The starting design is an antibody Fv modelled against the ribosomal silencing factor RsfS from Microthrix, with both its heavy chain (HC) and light chain (LC) on the target.

Target: MTLETDELTNLDVDTVALARAASFAADAKDGAAIEVLDVSGVQVMCDVFVLVSGRTERQVKAIADEVEAVVRERTGRTPQSVEGRDSLRWVLLDYGDVIVHAFVEEDRGYYRLERLYGDVPRLQWQ

Starting design: VH: QVQLVQSGAEVKKPGSSVKVSCKASGGIFDYAFFHWVRQAPGQGLEWIGRIIPVRDITNYNQKFKGRATITADKSTSTAYMELSSLRSEDTAVYYCAREIILSFTYFQYWGQGTLVTVSS VL: QIQLTQSPSSLSASVGDRVTITCSASSSVSTIYWYQQKPGKAPKAWIYYTDELESGVPSRFSGSGSGTDYTLTISSLQPEDFATYYCQQYSNFTFTFGGGTKVEIK

Predicted complex (target, then binder):
């Protein structure tokens, strides 16, 4: 059975490609609850959120490092800024049009962020 | 825990300007969105605008276009709202507010408020 | 822009009563947020995403609704619930608030 893309988006093709590269990288490090959110209709600073959680700070680091590596390899892009590397509880990779959030599953901010954007379109990332 | 501390109350004459400050502390990211909301005596809440310092973006409620100026100093984690050409109906408590973790659809954290009184 | 109409504008009820506050939008919204404000204090985030309680909010509070019609309910009113409640929505990159509902304890 073939997975169908269930939404058409007005997003830039390069934005979608970066978000998918990040998602595959997070999945390769066993990232949990990977969501790709089209926030362009509600967020003024970016078009896409990629959300992923790890069970531990060590796994969050592995996810963030792999996202940077794969996104660079596939798209040539590096983050404009990175936040949260010191604690590894919540790492933010800011690519401008895409923001990748990798955080320890227990943090309430992740739960609220996914919930608060519960009505925005989700992108297929496979 | 995020805390927002605002500057003290001000008494102003019509036609002058006021500049209110809001200093943020706490939190896990240096991504600060600052919103300004006001409340006239006995009245409801009214959104003035926002600043997103990491992108140098400001957005205003159309009602305040041309009179409100929102700025920020990232080095001190402080936002400012300046309102010019003050009128008596600008008498209000001015609040700064922040969202939780780029979830700017509602205001999780609020400052204590700054009363601005405009009288001749 | 979307206007939010709260009703009633004020109400007076006894400790233990069930209280319901409505918030009606001029057109459909995806969700509604609620704030509690006590006299002389800043608003507090109270209910987010229509029905999720903020940390520390008593379980006697609940939210519900969809489309244009939303409610905040207090199942058994307590003296500390004396406050004004505001609903809020976000759409088209702007925020609007309801006019508020003042809850007074008899």
């Amino acid at each position: 059975m073939t997975l169908e893309t269930d939404e058409l988006t007005n997003l830039d093709v390069d934005t979608v490609a970066l978000a998918r590269a990040a998602s595959f990288a997070a999945d390769a490090k066993d990232g949990a609850a990977i969501e790709v959110l089209d926030v362009s209709g509600v967020q003024v600073m970016c078009d896409v959120f990629v959300l992923v959680s790890g069970r531990t700070e060590r796994q969050v680091k592995a996810i963030a490092d792999e996202v940077e590596a794969v996104v660079r390899e596939r798209t040539g892009r590096t983050p404009q800024s990175v936040e949260g590397r010191d604690s590894l509880r919540w790492v933010l990779l800011d690519y401008g049009d895409v923001i990748v959030h990798a955080f320890v599953e227990e943090d309430r901010g992740y739960y609220r962020l996914e919930r608060l954007y519960g009505d925005v379109p989700r992108l297929q990332w496979q | 825990q995020v805390q927002l501390v605002q500057s003290g109350a001000e008494v102003k004459k019509p036609g002058s300007s006021v500049k209110v400050s809001c200093k943020a502390s706490g939190g896990i990211f240096d991504y600060a969105f600052f919103h300004w909301v006001r409340q006239a005596p006995g009245q409801g809440l009214e959104w003035i605008g926002r600043i997103i310092p990491v992108r140098d973006i400001t957005n205003y409620n159309q009602k305040f276009k041309g009179r409100a100026t929102i700025t920020a100093d990232k080095s001190t984690s402080t936002a400012y709202m300046e309102l010019s050409s003050l009128r008596s109906e600008d008498t209000a408590v001015y609040y700064c507010a922040r969202e939780i973790i780029l979830s700017f659809t509602y205001f999780q954290y609020w400052g204590q408020g700054t009363l601005v009184t405009v009288s001749s | 822009q979307i206007q939010l109409t709260q009703s009633p504008s004020s109400l007076s009820a006894s400790v233990g009563d069930r209280v319901t506050i409505t918030c009606s939008a001029s057109s459909s919204v995806s969700t509604i947020y609620w704030y509690q404000q006590k006299p002389g204090k800043a608003p507090k985030a109270w209910i987010y995403y229509t029905d999720e309680l903020e940390s520390g909010v008593p379980s006697r509070f609940s939210g519900s609704g969809s489309g244009t019609d939303y409610t905040l309910t207090i199942s058994s009113l307590q003296p500390e619930d004396f406050a004004t409640y505001y609903c809020q929505q976000y759409s088209n990159f702007t925020f609007t608030f309801g006019g508020g509902t003042k809850v007074e304890i008899k």

All structures and binding effects are computed, not measured. Numbering is sequential along each chain, not by an antibody scheme, and residues without an HC or LC label belong to the target.

The Fv surrounds the target loop from Gly41 to Met45. On one side, HC Tyr31 and HC Arg55 meet the strand residue Asp94. On the other, CDR-H3 and CDR-L2 cover Leu116, while acidic LC residues pair with Arg112 and Arg115. This design is the first lead.

Round 1 combines HC R55Y and LC Y90I. HC Arg55 forms a salt bridge with Asp94 and hydrogen bonds to the Met45 and Gly96 backbones, while LC Tyr90 bonds to the Val42 backbone. The pair is a predicted loser for binding, by a wide margin. The variant cannot be placed reliably, so loss of these polar anchors is only a possible explanation.

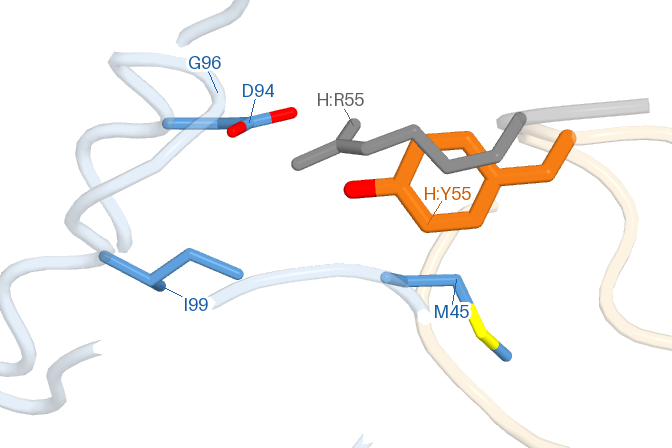
HC R55Y near Met45, Asp94 and Gly96, with the old side chain gray, the new one orange and target residues blue. Only one of the repeated predictions is pictured each time, with dashes for its possible hydrogen bonds; the text goes by what most predictions agree on, which may be fewer bonds.

Round 2 makes HC F33L, LC S30R and LC E54R, whose original residues contact Met45, Asp119 and Arg112, respectively. The predicted effect is greatly reduced binding. LC Arg30 gains a salt bridge with Asp119, but HC Leu33 and LC Arg54 make no lasting contact. Lost packing on Met45 and a charge reversal near Arg112 may outweigh the new pairing.

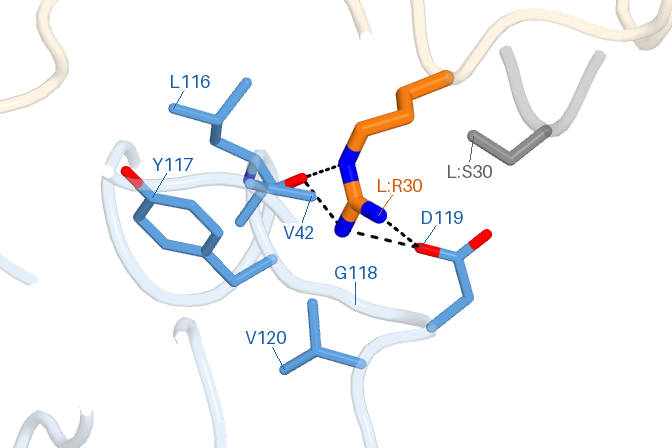
LC S30R beside Val42, Leu116 and Asp119.

Round 3 pairs HC F33Y with LC S30K, again replacing the residues that rest on Met45 and Asp119. Once these changes are made, the binder is predicted to grip far more tightly than the current lead, and both are carried forward. HC Tyr33 lies along Gln43 to Met45, hydrogen bonding to Gln43 and the Val44 and Met45 backbones, whereas LC Lys30 only grazes Asp119. The added hydroxyl plausibly satisfies the loop's exposed polar groups while the ring preserves packing, although neither change is tested alone.

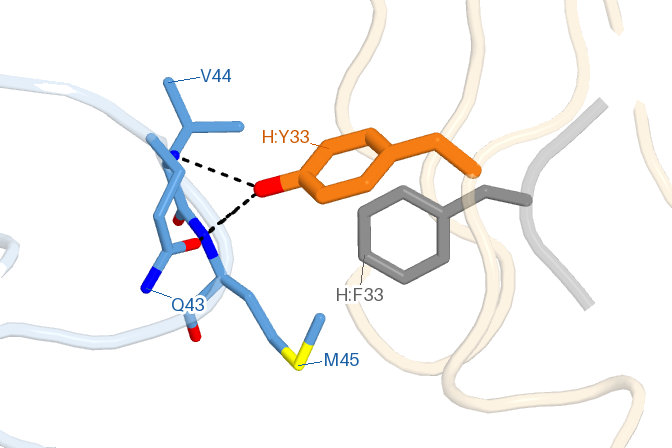
HC F33Y beside Gln43, Val44 and Met45.

Round 4 introduces HC Y31V and the framework change LC Y48D. HC Tyr31 lies across Glu83, Leu92 and Ile99 and hydrogen bonds to Asp94; LC Tyr48 just reaches Arg112. Swapping in the pair is expected to leave a much weaker binder. LC Asp48 forms a salt bridge with Arg112, but HC Val31 touches only Asp94, and HC Tyr33 loses its bonds to the loop backbone. Valine probably cannot cover the strand surface as tyrosine does.

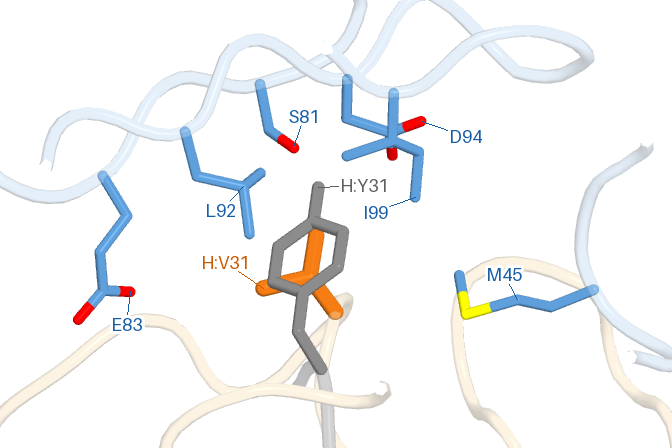
HC Y31V with Glu83, Leu92, Asp94 and Ile99.

Round 5 combines HC R55N, I100L and F104V. HC Arg55 pairs with Asp94, HC Ile100 touches Tyr110 and Tyr111, and HC Phe104 spans Val42, Gln43, Leu116 and Tyr117. The set is a heavy loser in predicted binding. HC Asn55 retains only a marginal contact with Met45, HC Leu100 shifts to Arg112, and HC Val104 no longer reaches Leu116. As in round 1, removing the arginine's charge and backbone bonds is a likely contributor.

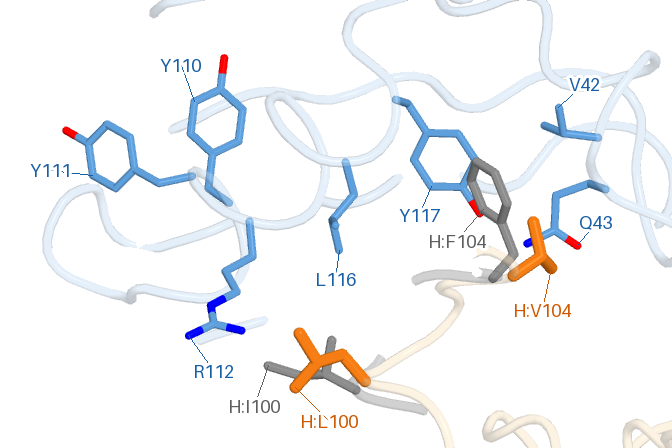
HC F104V and HC I100L with Val42, Gln43, Tyr111, Arg112, Leu116 and Tyr117.

Round 6 makes HC I52V, HC S103G and LC E54D. HC Ile52 rests on Met45, HC Ser103 skims Leu116, and LC Glu54 has no stable partner in the current lead. The prediction is essentially unchanged binding, and the lead stays. HC Val52 still meets Met45, HC Gly103 brushes Gln43 and Leu116, and LC Asp54 remains free, suggesting that the trimmed atoms contribute little.

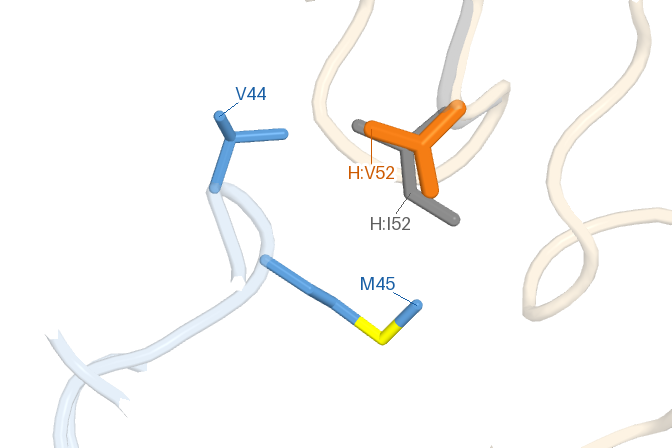
HC I52V beside Val44 and Met45.

Round 7 couples HC Y31V with LC Y49F. HC Tyr31 covers the strands around Asp94, while LC Tyr49 lies against Arg115 and Leu116. With both changes made, the modelled grip is far looser than that of the current lead. HC Val31 touches only Met45, LC Phe49 contacts Arg112 and Arg115, and HC Phe29 and HC Asp30 move onto Glu83. HC Tyr33 again loses its bonds to the loop backbone, so the change shared with round 4 may be unsettling CDR-H1.

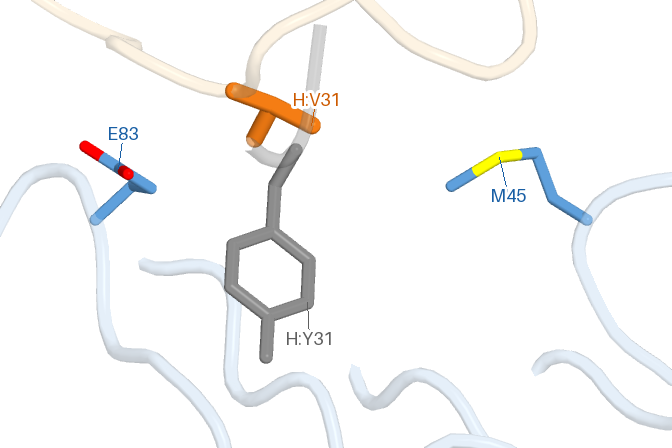
HC Y31V near Met45 and Glu83, with the earlier binder superimposed on the new pose.

Round 8 introduces HC I101L, at a contact with Trp90, and LC E54P, at a position with no persistent contact. Swapping these in is predicted to leave an about equally good binder, and neither is kept. HC Leu101 preserves the Trp90 contact and LC Pro54 stays off the target. One aliphatic side chain apparently serves as well as the other against the indole ring.

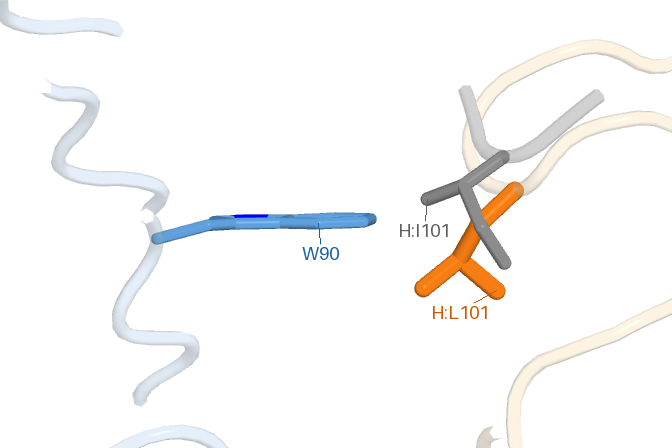
HC I101L beside Trp90.

Round 9 combines HC V54I and I100G. HC Val54 lightly touches Met45 and Asp94, and HC Ile100 leans on Tyr110 and Tyr111. The computation makes this pair a loser for binding by a large margin. No dependable pose emerges, so contacts cannot explain the result. Glycine might loosen CDR-H3, or the larger isoleucine might crowd CDR-H2.

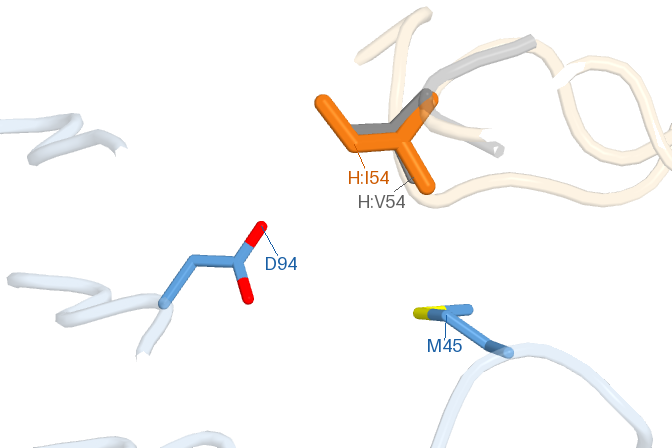
HC V54I near Met45 and Asp94, with the variant superimposed on the earlier design's pose.

Round 10 makes HC F34Y, HC E99S and LC T31L, in CDR-H1, CDR-H3 and CDR-L1. None of the original residues touches the target consistently. The predicted effect is enhanced binding, and the variant becomes the current lead with all three changes. LC Leu31 now rests on Leu116, while the two new HC residues remain out of contact. The HC Ile101 backbone gains a bond to Gln43, although HC Tyr33 loses those to Val44 and Met45. Added hydrophobic cover for Leu116 and indirect loop adjustment are both plausible causes.

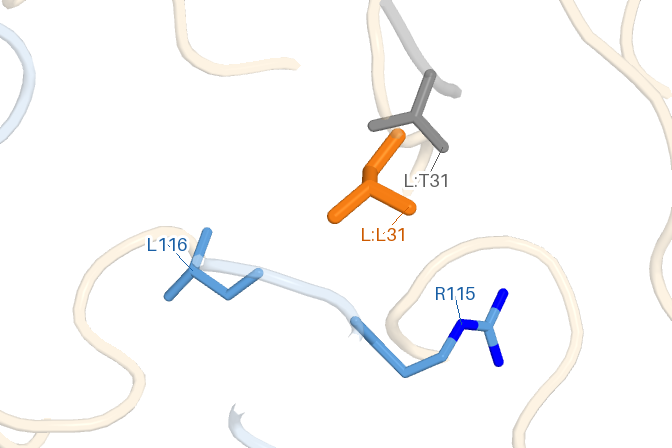
LC T31L beside Arg115 and Leu116.

Round 11 pairs HC I28L and I100D, replacing residues that touch Glu83 and Tyr111, respectively. Once changed, the binder is expected to grip about as tightly as the current lead, which is retained. HC Leu28 keeps the Glu83 contact, HC Asp100 has no regular partner, and HC Leu102 gains Phe49. Hydrophobic packing by HC residue 100 therefore seems dispensable here.

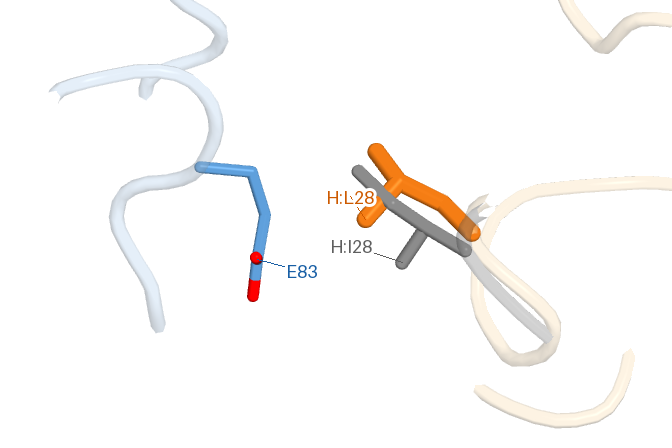
HC I28L beside Glu83.

Round 12 introduces HC Y31L and LC Y90V. HC Tyr31 now contacts Met45, Ser81, Glu83 and Leu92 and bonds to Asp94, while LC Tyr90 bonds to the Val42 backbone. The swap leaves a much weaker predicted binder. HC Leu31 touches only Glu83 and Asp94, without the hydrogen bond, and LC Val90 falls out of contact. Aliphatic residues appear to lack the reach and polar tip of these tyrosines, though the two effects cannot be separated.

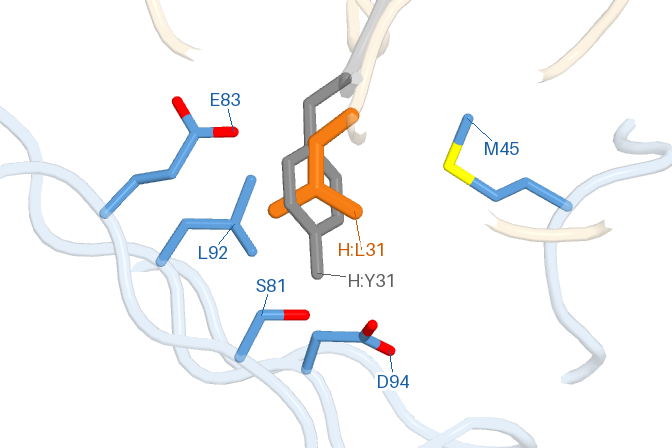
HC Y31L with Met45, Ser81, Glu83, Leu92 and Asp94.

Round 13 combines HC Q108E and LC F93Y. HC Gln108 has no steady partner in the current lead, and LC Phe93 covers Gly41, Val42 and Val44. The pair is neutral for predicted binding and is not adopted. HC Glu108 stays unengaged, while LC Tyr93 keeps the packing and adds bonds to the Ser40 and Gly41 backbones. These bonds may merely repay the cost of displacing water, or be offset by contacts lost at Val44 and Asp119.

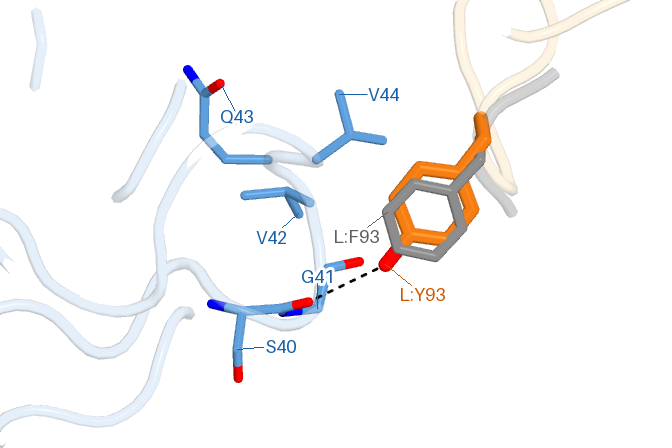
LC F93Y along target residues Ser40 to Val44.

Round 14 makes HC F104T, LC Y49W and LC F93L. HC Phe104 links Val42 and Gln43 to Leu116 and Tyr117, LC Tyr49 lies on Arg112, Arg115 and Leu116, and LC Phe93 covers Gly41, Val42 and Val44. The prediction is sharply reduced binding. HC Thr104 keeps only Gln43 and LC Leu93 only Val44, while LC Trp49 retains the packing but loses a backbone bond to Arg115. Removing two aromatic rings from around Val42 is a likely cause.

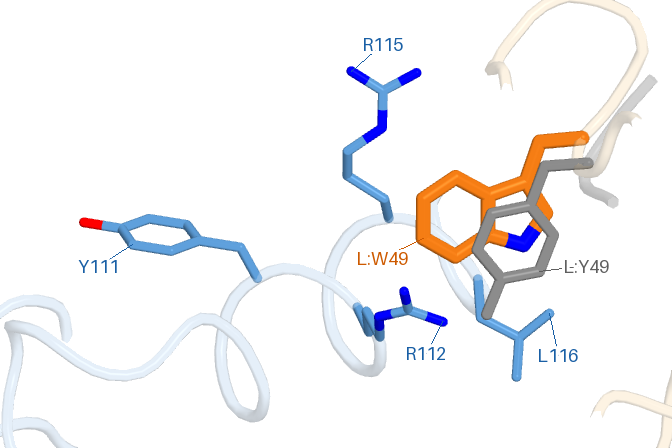
LC Y49W with Tyr111, Arg112, Arg115 and Leu116.

Round 15 introduces LC Y49Q, E52D and Y90W. LC Tyr49 sits against Arg112, Arg115 and Leu116, LC Glu52 pairs with both arginines, and LC Tyr90 bonds to Val42. With these changes, the computed grip roughly matches that of the current lead, which stays. LC Gln49 bonds to the Tyr111 and Arg112 backbones, LC Asp52 keeps the salt bridges, and LC Trp90 rests on Val42. Hydrogen bonds seem to substitute for packing at LC position 49, and the reverse at LC position 90.

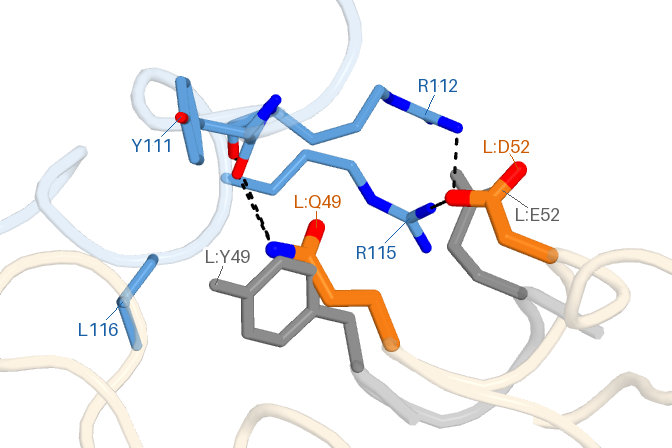
LC Y49Q and LC E52D with Tyr111, Arg112, Arg115 and Leu116.

Round 16 brings together HC I100D and LC F93Y, at the contacts with Tyr111 and the loop around Val42. Swapping in both is predicted to leave a comparable binder, so the lead is unchanged. HC Asp100 touches Trp90, and LC Tyr93 bonds to the Gly41 backbone while still covering Val42 and Val44. In agreement with rounds 11 and 13, both changes appear tolerated without evident benefit.

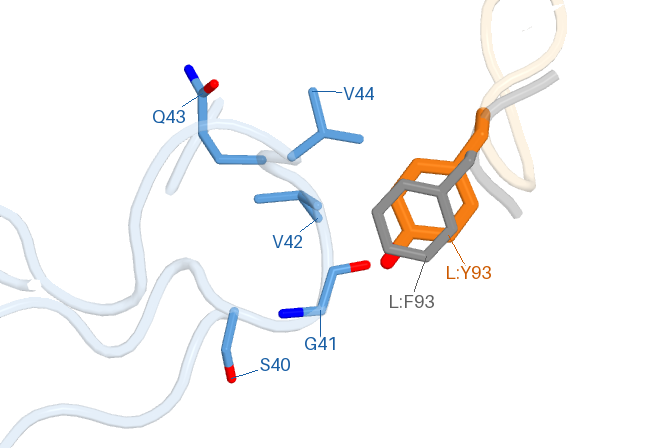
LC F93Y with Ser40, Gly41, Val42, Gln43 and Val44.

The highest-ranked design is the round 10 variant, carrying HC F33Y, F34Y and E99S with LC S30K and T31L. Its predicted binding is far better than that of the starting design, and its interface is modelled with confidence.

Final design: VH: QVQLVQSGAEVKKPGSSVKVSCKASGGIFDYAYYHWVRQAPGQGLEWIGRIIPVRDITNYNQKFKGRATITADKSTSTAYMELSSLRSEDTAVYYCARSIILSFTYFQYWGQGTLVTVSS VL: QIQLTQSPSSLSASVGDRVTITCSASSSVKLIYWYQQKPGKAPKAWIYYTDELESGVPSRFSGSGSGTDYTLTISSLQPEDFATYYCQQYSNFTFTFGGGTKVEIK

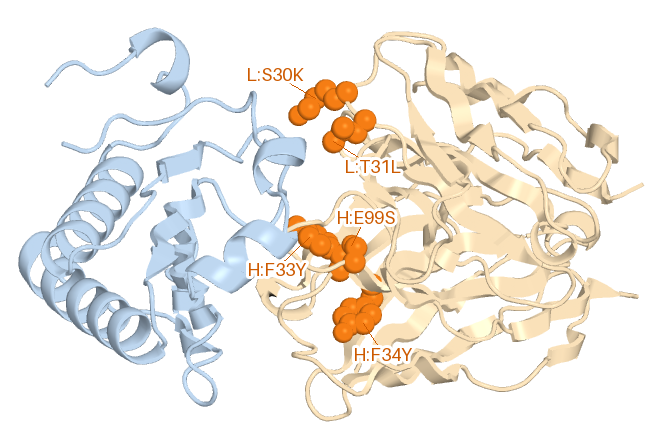
The final complex, with the target pale blue, the binder pale orange and side chains that differ from the start as orange spheres.

The predictions favor a binder that engages three neighboring surfaces, although each position's role is inferred from grouped changes. The loop from Gly41 to Met45 suits aromatic side chains: tyrosine at HC 33, phenylalanine at HC 104, tyrosine or tryptophan at LC 90, and phenylalanine or tyrosine at LC 93. The strand surface around Asp94 suits HC Tyr31 and HC Arg55, which combine reach with hydrogen bonding or positive charge. Around the helical region, the favored design sets HC Leu102 among Trp90, Phe103, Tyr111 and Leu113, LC Leu31 on Leu116, and LC Lys30 against Asp119, with acidic residues at LC 51 and 52 facing Arg115.

Conservative changes at HC 28, 52 and 101 appear tolerated, as does aspartate at HC 100, but extra hydrogen bonds do not necessarily improve predicted binding. The predictions disfavor combinations that replace HC Arg55, put glycine at HC 100, or exchange the aromatic rings on the loop and strands for smaller side chains, even when a new salt bridge forms elsewhere.